The target was the PhiH1 repressor-like protein from Halobacteria: MMLLQLPTDRLILEELQDGRNLGANIADEIDRHKKTATKRLNQLEDYGLVRNIGRGVYEITPRGEIALAHIDEYDRESDQLEALIESEIESTE

The starting antibody Fv, with heavy (HC) and light (LC) chains each numbered sequentially, was: VH: QVQLVQSGSEVKKPGASVKVSCKASGYKFTHGKLSWVRQAPGQGLEWMGWIRPLLGKAKYGNNLQGRVTVTTDTSTATAYMEVRSLTSDDTAVYYCARLGVGDPEYPRNVWGQGTLVTVSS VL: DVVMTQSPLSLPVTLGQPASISCRSSQSLLHGNGNTYLNWFQQRPGQSPRRLIYKISNRDSGVPDRFSGSGSGTTFTLKISRVEAEDVGIYYCMQSLNGLITFGQGTKVEIK

Folding the sequences together gives this model.
């Protein structure tokens, strides 16, 4: 089950839409402490929404882009967003 | 439906300042970035910068840094763009826009109607 | 800075005939995630711009299928298969690599 922390997770995904980036740079861009941003980046990677490609560089995944497109539908007491992601990934493969 | 509605046209003298407003509706104003783009008569589009309303954090294009300030008022869902020390070269239509780069649903690409600013002596 | 260069800058066309617009970037627009965030915009006379194409070749909602985009790396093309009267206007390519936005100079399409 995905438990997003908003707005921080949304801000991270928005920054990574602009291109892959260092976790430290993301933290600066979204006005968060490096430790906070790194914790959320690791959690987003566990959800498959971002990927660490080495040396603290992250990129958004196709799943992450779908999550961001539907982020306003996120409800922490529902798995509706996860279901939307799976459905759209299935239809694009 | 997502809308960006801008303040009316303005006529200014060289050396003055202008502040254009952009009222947003139909989406969560604190989500994403809002850009300002200008277009001089008969010319192309020039990106001026963007603001992230949630954070009040802005970035500016190279040619306008220093004279341009972009701000927001989240309580009224309104963005503002100010150009100081106007010259006749600043005569243009000024647009606010949500400039999505990917999926059309986030953010949806939407432009304001434009605000003509004329700088003349 | 990424420079976007369009050609031609003026494109007179006959109704019902194809049109093709080129855009070249000064550096690769390929994102690390495999996408290329190259967009095309249309500005009809007296109107605000609107997006036609995102990520090189994907039509935005409500855009007719006579519009298509192609390209890779640094070279991109917008095609109109059969120009209609409503297609008159100025077309811009746009890039947003690393969150900084640059437009091409624009291509004015008009009926001859």
């Amino acid at each position: 089950m995905m438990l997003l922390q908003l707005p921080t997770d949304r801000l991270i995904l928005e920054e990574l839409q602009d291109g892959r980036n260092l976790g430290a740079n993301i933290a600066d861009e979204i006005d968060r402490h490096k430790k906070t941003a790194t914790k959320r980046l690791n959690q987003l990677e566990d959800y498959g929404l971002v990927r660490n490609i080495g040396r603290g560089v992250y990129e958004i995944t196709p799943r992450g882009e779908i999550a961001l497109a539907h982020i306003d539908e996120y409800d922490r007491e529902s798995d509706q967003l996860e279901a939307l992601i799976e459905s759209e990934i299935e239809s694009t493969e | 439906q997502v809308q960006l509605v801008q303040s009316g046209s303005e006529v200014k003298k060289p050396g003055a300042s202008v502040k254009v407003s952009c009222k947003a509706s139909g989406y969560k104003f604190t989500h994403g970035k809002l850009s300002w783009v200008r277009q001089a008569p008969g010319q192309g589009l020039e990106w001026m910068g963007w603001i992230r309303p949630l954070l009040g954090k802005a970035k500016y294009g190279n040619n306008l840094q220093g004279r341009v300030t972009v701000t927001t008022d989240t309580s009224t869902a309104t963005a503002y763009m100010e150009v100081r020390s106007l010259t006749s070269d600043d005569t243009a239509v000024y647009y606010c826009a949500r400039l999505g780069v990917g999926d059309p649903e986030y953010p949806r690409n939407v432009w304001g109607q434009g605000t003509l600013v004329t700088v003349s002596s | 800075d990424v420079v976007m260069t369009q050609s031609p800058l003026s494109l007179p066309v006959t109704l019902g005939q194809p049109a093709s617009i080129s855009c070249r970037s000064s550096q690769s627009l390929l994102h690390g995630n495999g996408n290329t965030y190259l967009n095309w915009f249309q500005q009809r006379p007296g109107q605000s711009p609107r997006r036609l194409i995102y990520k090189i070749s994907n039509r935005d909602s409500g855009v007719p299928d006579r519009f298509s985009g192609s390209g890779s790396g640094t070279t991109f093309t917008l095609k109109i298969s059969r120009v209609e009267a409503e297609d008159v206007g100025i077309y811009y390519c746009m890039q947003s690599l690393n969150g900084l936005i640059t437009f091409g100079q624009g291509t004015k399409v008009e009926i001859k």

All structures and outcomes described here were predicted by a model, and none was measured in an experiment.

## Mutant 1: LC 32 and 33

With LC Gly32→Ser and LC Asn33→Tyr, predicted affinity rose, and this mutant became the incumbent. The serine hydrogen-bonded to target Arg51 and Glu59, where glycine had made only glancing contact. The tyrosine traded a hydrogen bond to target Glu65 for packing against Arg51, Thr61 and Pro62. Either the new polar contacts or the broad aromatic surface could have helped.

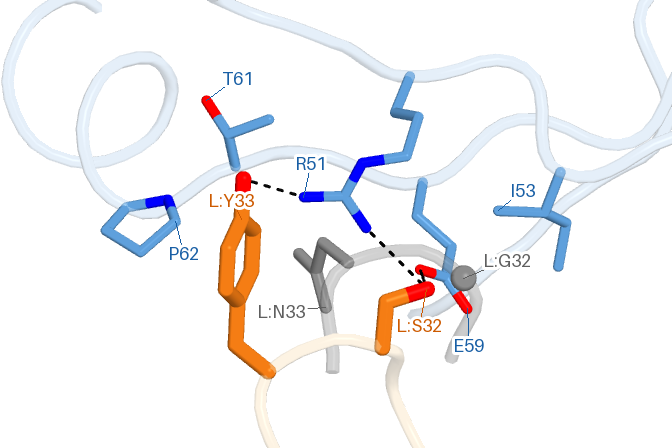
LC Gly32→Ser and Asn33→Tyr near target Arg51, Glu59 and Pro62, with old side chains gray (overlaid on the new pose), new ones orange and target residues blue. Dashes in these pictures mark polar contacts in a single prediction; a bond that most other predictions lack is treated as absent in the text.

## Mutant 2: HC 31, LC 37

HC His31→Gln with LC Tyr37→His made predicted affinity fall sharply. The HC histidine had lain against target Arg10 and hydrogen-bonded to Asp72, while the LC tyrosine had touched target Gln17 and Gly19 and bonded to Glu65. The mutant could not be placed reliably, so its contacts were unknown.

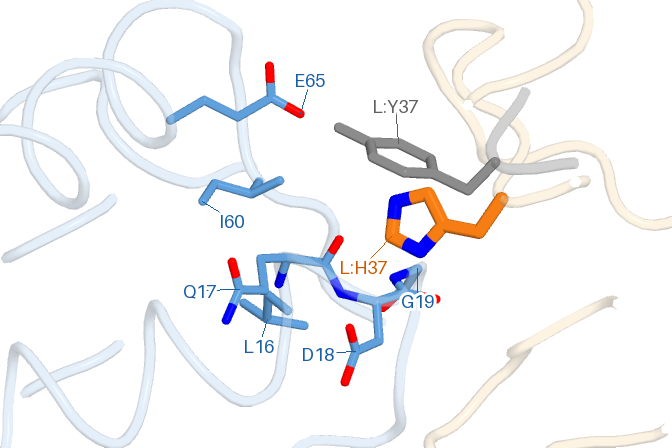
LC Tyr37→His, overlaid on the earlier pose, near target Gln17, Gly19 and Glu65.

## Mutant 3: HC 54, 55 and 102

The mutations HC Leu54→Phe, Leu55→Ile and Gly102→Glu brought a large fall in predicted affinity. Both leucines had rested on target Leu11. Their replacements kept contact with target Pro7 and Ile30, respectively, but both lost Leu11, suggesting that shape mattered on this hydrophobic patch. The new glutamate found no stable partner and added negative charge to a binder facing an acidic target.

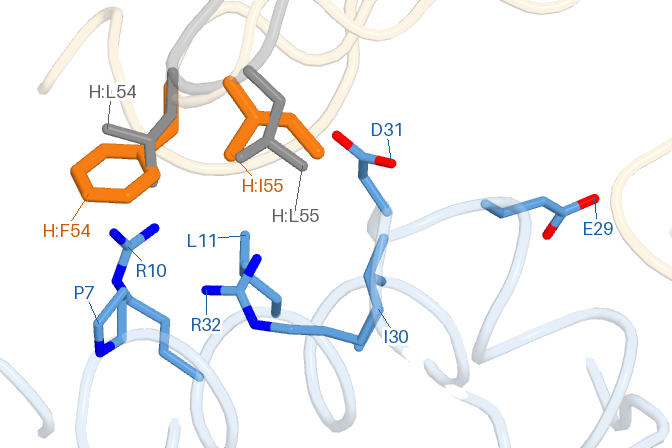
HC Leu54→Phe and Leu55→Ile beside target Pro7, Arg10, Leu11 and Ile30.

## Mutant 4: HC 33, 54 and 99

When HC Lys33→Asn, Leu54→Phe and Leu99→Phe were combined, predicted affinity fell steeply, and no trustworthy pose emerged. Asparagine could not replace the lysine's salt bridges to target Glu15 and Asp18, a plausible cost. However, HC Phe54 was present again, and enlarging HC Leu99, which had no lasting target contact, might have disturbed the antibody itself.

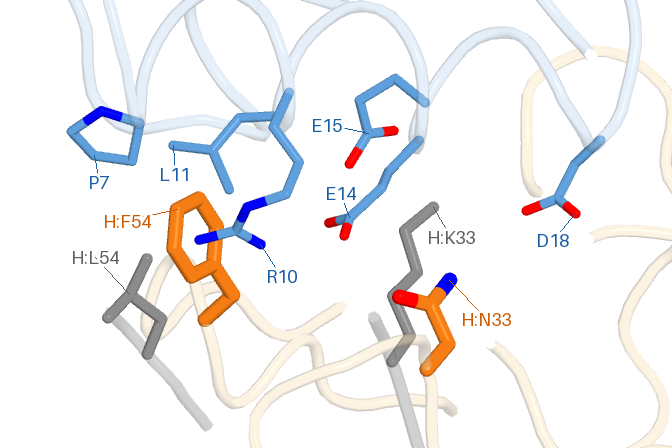
HC Lys33→Asn and Leu54→Phe, overlaid on the earlier pose, near target Leu11, Glu15 and Asp18.

## Mutant 5: HC 101 and 104, LC 31

This mutant carried HC Val101→Asn, HC Pro104→Ile and LC His31→Asp. Predicted affinity rose, making it the incumbent. Unlike the proline, HC Ile104 packed against target Glu65 and Ile66 and formed a backbone hydrogen bond to Glu65, perhaps because replacing proline frees a backbone NH. HC Asn101 settled against target Asp18, while LC Asp31 lost the histidine's contact with target Glu59. The whole pose shifted, further obscuring each mutation's share.

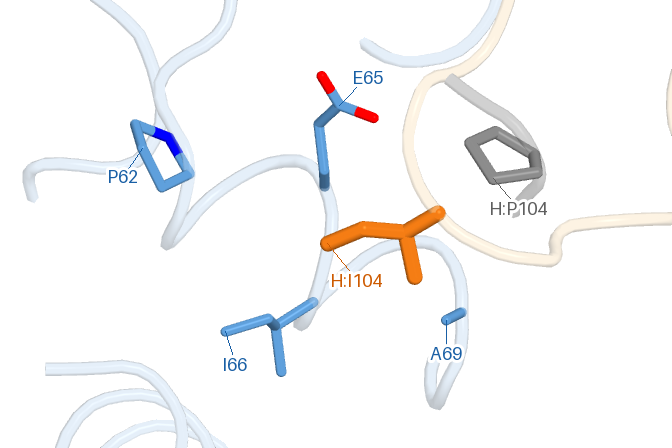
HC Pro104→Ile near target Glu65 and Ile66, with the old binder overlaid on the new pose.

## Mutant 6: HC 54, LC 37 and 98

After HC Leu54→Glu, LC Tyr37→Asn and LC Asn98→Gln, predicted affinity rose, and all three were carried forward. The glutamate preserved leucine's packing on target Pro7 and Leu11 and added a salt bridge to Arg10. LC Asn37 hydrogen-bonded to the backbone of target Asp18, a residue the tyrosine had only grazed. New hydrogen bonds also joined HC Asn101 to target Asp18 and LC Lys55 to the target Gln17 backbone. LC 98 had no steady contact before or after.

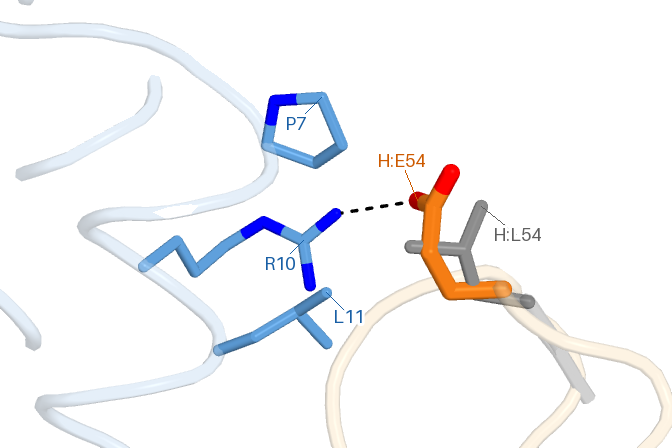
HC Leu54→Glu beside target Pro7, Arg10 and Leu11.

## Mutant 7: HC 32, LC 35

Pairing HC Gly32→Leu with LC Asn35→Ser caused predicted affinity to fall far below the incumbent's. The glycine's backbone hydrogen bond to target Glu14 gave way to leucine packing, and nearby HC contacts with target Arg10 and Leu11 disappeared, as though the added bulk displaced the loops. The serine kept a bond to the target Arg20 backbone but lost packing on Gly19 and Arg20.

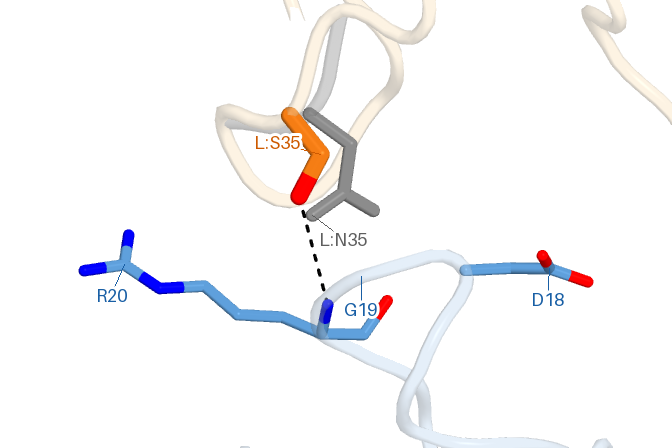
LC Asn35→Ser beside target Asp18, Gly19 and Arg20.

## Mutant 8: HC 57, LC 37 and 55

With HC Lys57→Asn, LC Asn37→Arg and LC Lys55→Asn, predicted affinity fell. HC Lys57 had formed a salt bridge with target Asp31 and bonded to the backbones of Asp28 and Glu29; the shorter, neutral asparagine hardly reached Glu29. LC Asn55 lost the bond to target Gln17, although LC Arg37 retained the one to target Asp18. Removing two lysines from this acidic interface was a likely cost.

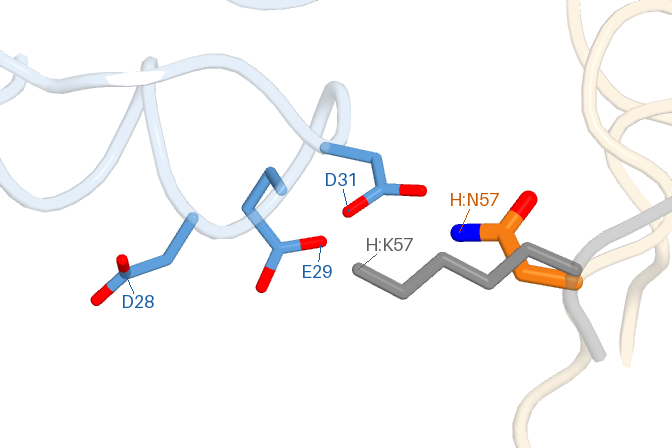
HC Lys57→Asn near target Asp28, Glu29 and Asp31.

## Mutant 9: HC 54, 101 and 107

HC Glu54→Leu, Asn101→Glu and Pro107→Phe left predicted affinity about level, so the incumbent stayed. The restored leucine kept its packing but gave up the salt bridge to target Arg10. HC Glu101 still engaged target Asp18, and the phenylalanine added packing on target Glu14 and Leu68. Gains and losses may have cancelled, or each may have been small.

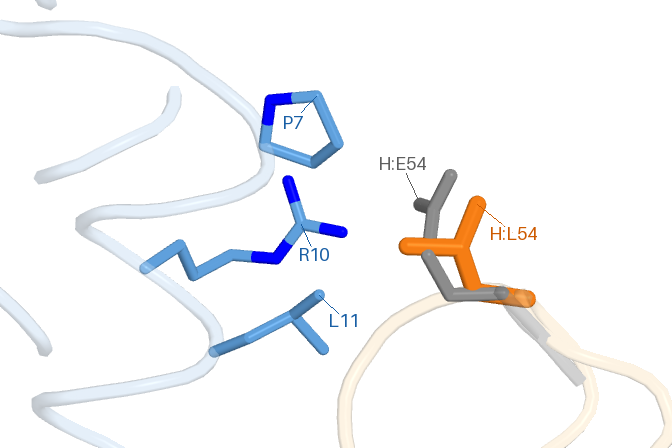
HC Glu54→Leu beside target Pro7, Arg10 and Leu11.

## Mutant 10: HC 31, LC 37 and 55

Next came HC His31→Leu, LC Asn37→Glu and LC Lys55→Ile. Predicted affinity fell heavily, and the binding pose was uncertain. Leucine could not reproduce the histidine's hydrogen bonds to target Arg10 and Asp72, nor isoleucine the lysine's bond to target Gln17. In the old pose, the glutamate would also have faced target Asp18, a like charge.

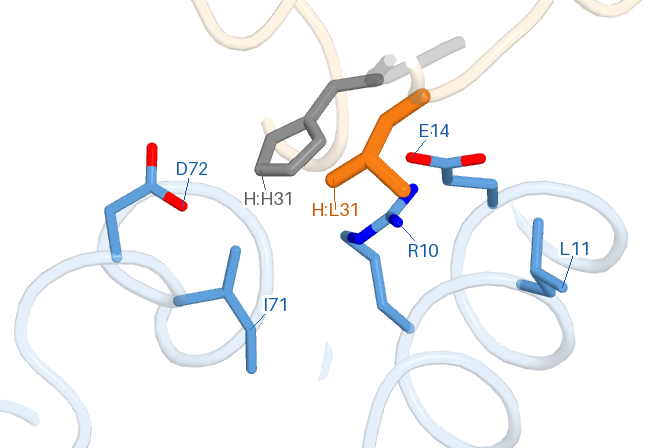
HC His31→Leu, overlaid on the earlier pose, near target Arg10 and Asp72.

## Mutant 11: HC 52 and 103

HC Arg52→Ser with HC Asp103→Ser scarcely changed predicted affinity, and neither was kept. The arginine's salt bridges to target Glu14 and Glu15 vanished, along with its packing on Leu11. Removing the aspartate relieved a close approach to the negative charge of target Glu65. That relief may have offset the loss, or the bridges were worth less than they appeared.

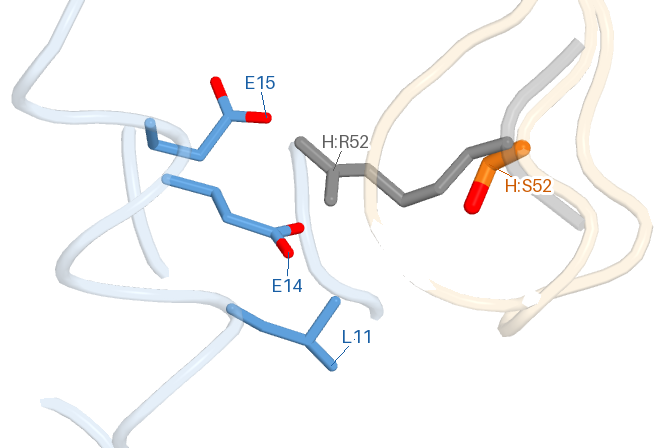
HC Arg52→Ser near target Leu11, Glu14 and Glu15.

## Mutant 12: HC 103 and 106, LC 37

Under HC Asp103→Asn, HC Tyr106→Gly and LC Asn37→Tyr, predicted affinity fell. HC Tyr106 had packed against target Glu14, Leu68 and Ala69 and hydrogen-bonded to Glu14 and Gln17; glycine retained none of this. LC Tyr37 lost the bond to the target Asp18 backbone. These losses probably outweighed any benefit from neutralizing HC Asp103.

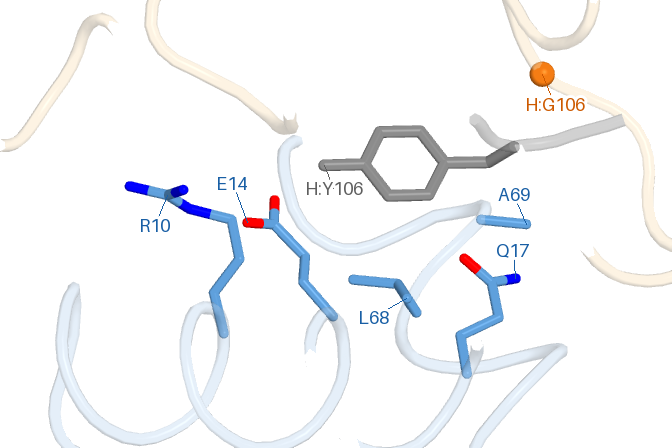
HC Tyr106→Gly near target Glu14, Gln17, Leu68 and Ala69.

## Mutant 13: HC 59 and 103

Following HC Lys59→Ser and Asp103→Gly, predicted affinity held steady and the incumbent remained. Neither residue at HC 59 engaged the target consistently. Glycine removed both the aspartate's packing on target Glu65 and their like-charge pairing, suggesting that this contact had little net value.

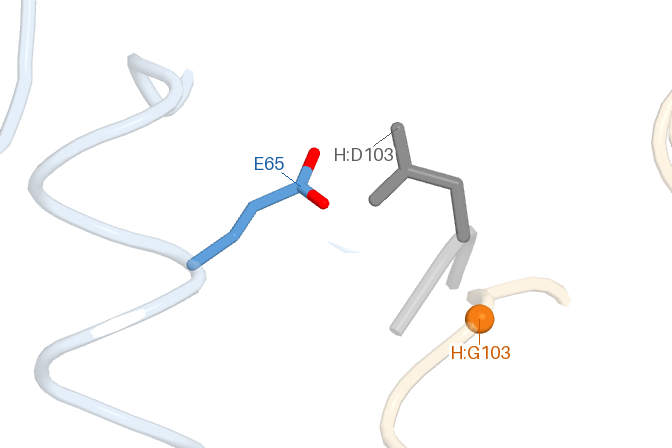
HC Asp103→Gly beside target Glu65.

## Mutant 14: HC 55 and 59, LC 55

HC Leu55→Ile, HC Lys59→Arg and LC Lys55→Val produced a steep fall in predicted affinity. The isoleucine still met target Ile30 and also touched Asp31, while the arginine only brushed target Glu29. Valine lost the bond to the target Gln17 backbone. Elsewhere, HC Lys57 lost its bond to target Glu29, and HC Tyr106 its packing on target Glu14. These modest changes did not fully explain so large a fall.

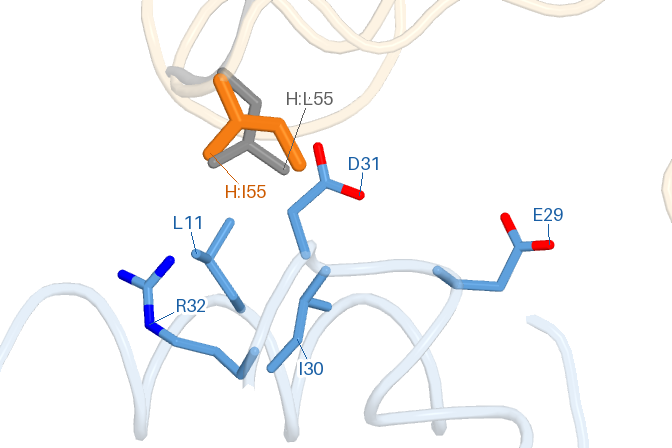
HC Leu55→Ile near target Leu11, Ile30 and Asp31.

## Mutant 15: HC 52 and 106, LC 37

With HC Arg52→Asn, HC Tyr106→Met and LC Asn37→Leu, predicted affinity was essentially unchanged, and the mutant was not retained. The arginine's salt bridges were again lost without a net penalty. Methionine dropped the tyrosine's hydrogen bonds but still covered target Leu68 and Ala69, and leucine packed against target Asp18. Nonpolar packing may have compensated for the missing polar contacts.

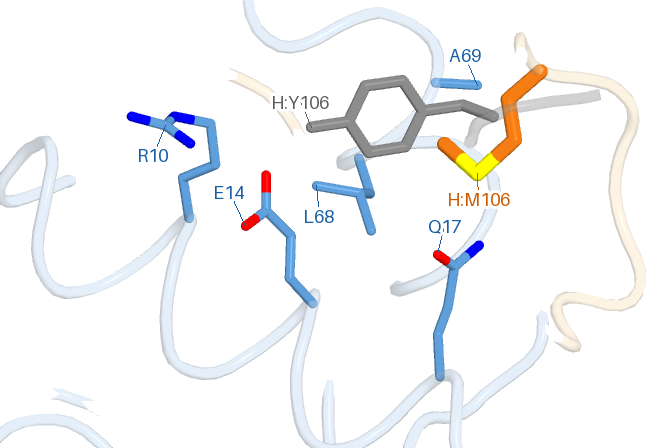
HC Tyr106→Met near target Glu14, Leu68 and Ala69.

## Mutant 16: HC 106, LC 35 and 37

When HC Tyr106→His joined LC Asn35→Gln and LC Asn37→Glu, predicted affinity fell sharply. The histidine bonded to the target Leu68 backbone but packed only on Ala69. LC Gln35 preserved the asparagine's contacts, whereas LC Glu37 lost the bond to target Asp18. Reduced packing and charge repulsion were both plausible causes.

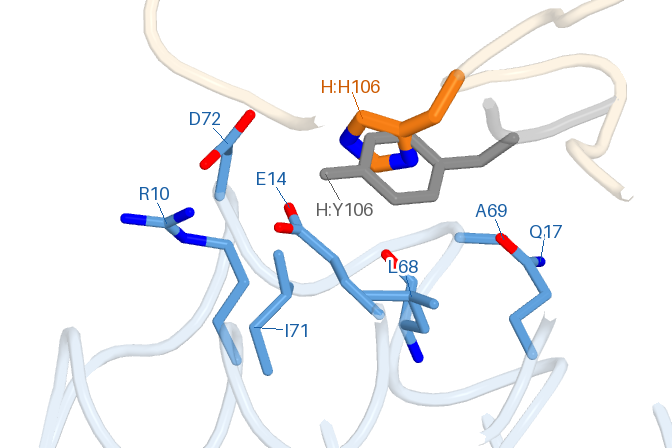
HC Tyr106→His near target Glu14, Leu68 and Ala69.

## What the predictions favored

Mutant 6, which included the mutations of mutants 1 and 5, was the best design, with predicted affinity far above the start: VH: QVQLVQSGSEVKKPGASVKVSCKASGYKFTHGKLSWVRQAPGQGLEWMGWIRPELGKAKYGNNLQGRVTVTTDTSTATAYMEVRSLTSDDTAVYYCARLGNGDIEYPRNVWGQGTLVTVSS VL: DVVMTQSPLSLPVTLGQPASISCRSSQSLLDSYGNTNLNWFQQRPGQSPRRLIYKISNRDSGVPDRFSGSGSGTTFTLKISRVEAEDVGIYYCMQSLQGLITFGQGTKVEIK

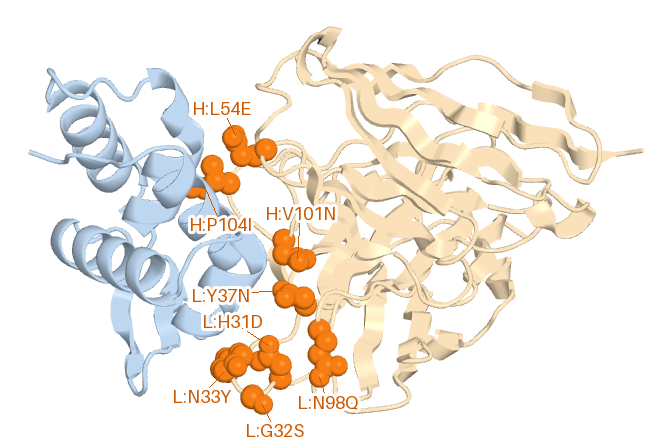
The final complex, with the target pale blue, the binder pale orange and side chains that differ from the start as orange spheres.

Because mutations always came in groups, preferences at single positions remained inferences. The predictions favored lysines at HC 33, HC 57 and LC 55, facing the target's carboxylates and backbone. Around target Arg10 and Glu14, they favored a hydrogen-bonding histidine at HC 31 and a compact glycine at HC 32.

Packing came from glutamate or leucine at HC 54 on target Pro7 and Leu11, HC Leu55 on target Ile30, HC Ile104 on target Ile66, and tyrosine or methionine at HC 106 on target Leu68 and Ala69. In the final pose, LC Tyr33 lay across target Arg20, Asn21, Leu22 and Val57, while the amides of LC Asn35 and Asn37 bonded to the nearby target backbone.

HC 52 and 103 appeared tolerant of change. The predictions disfavored combinations that removed those three lysines or HC His31, enlarged HC Gly32, shrank HC 106 to glycine or histidine, or placed phenylalanine at HC 54, isoleucine at HC 55 or glutamate at LC 37.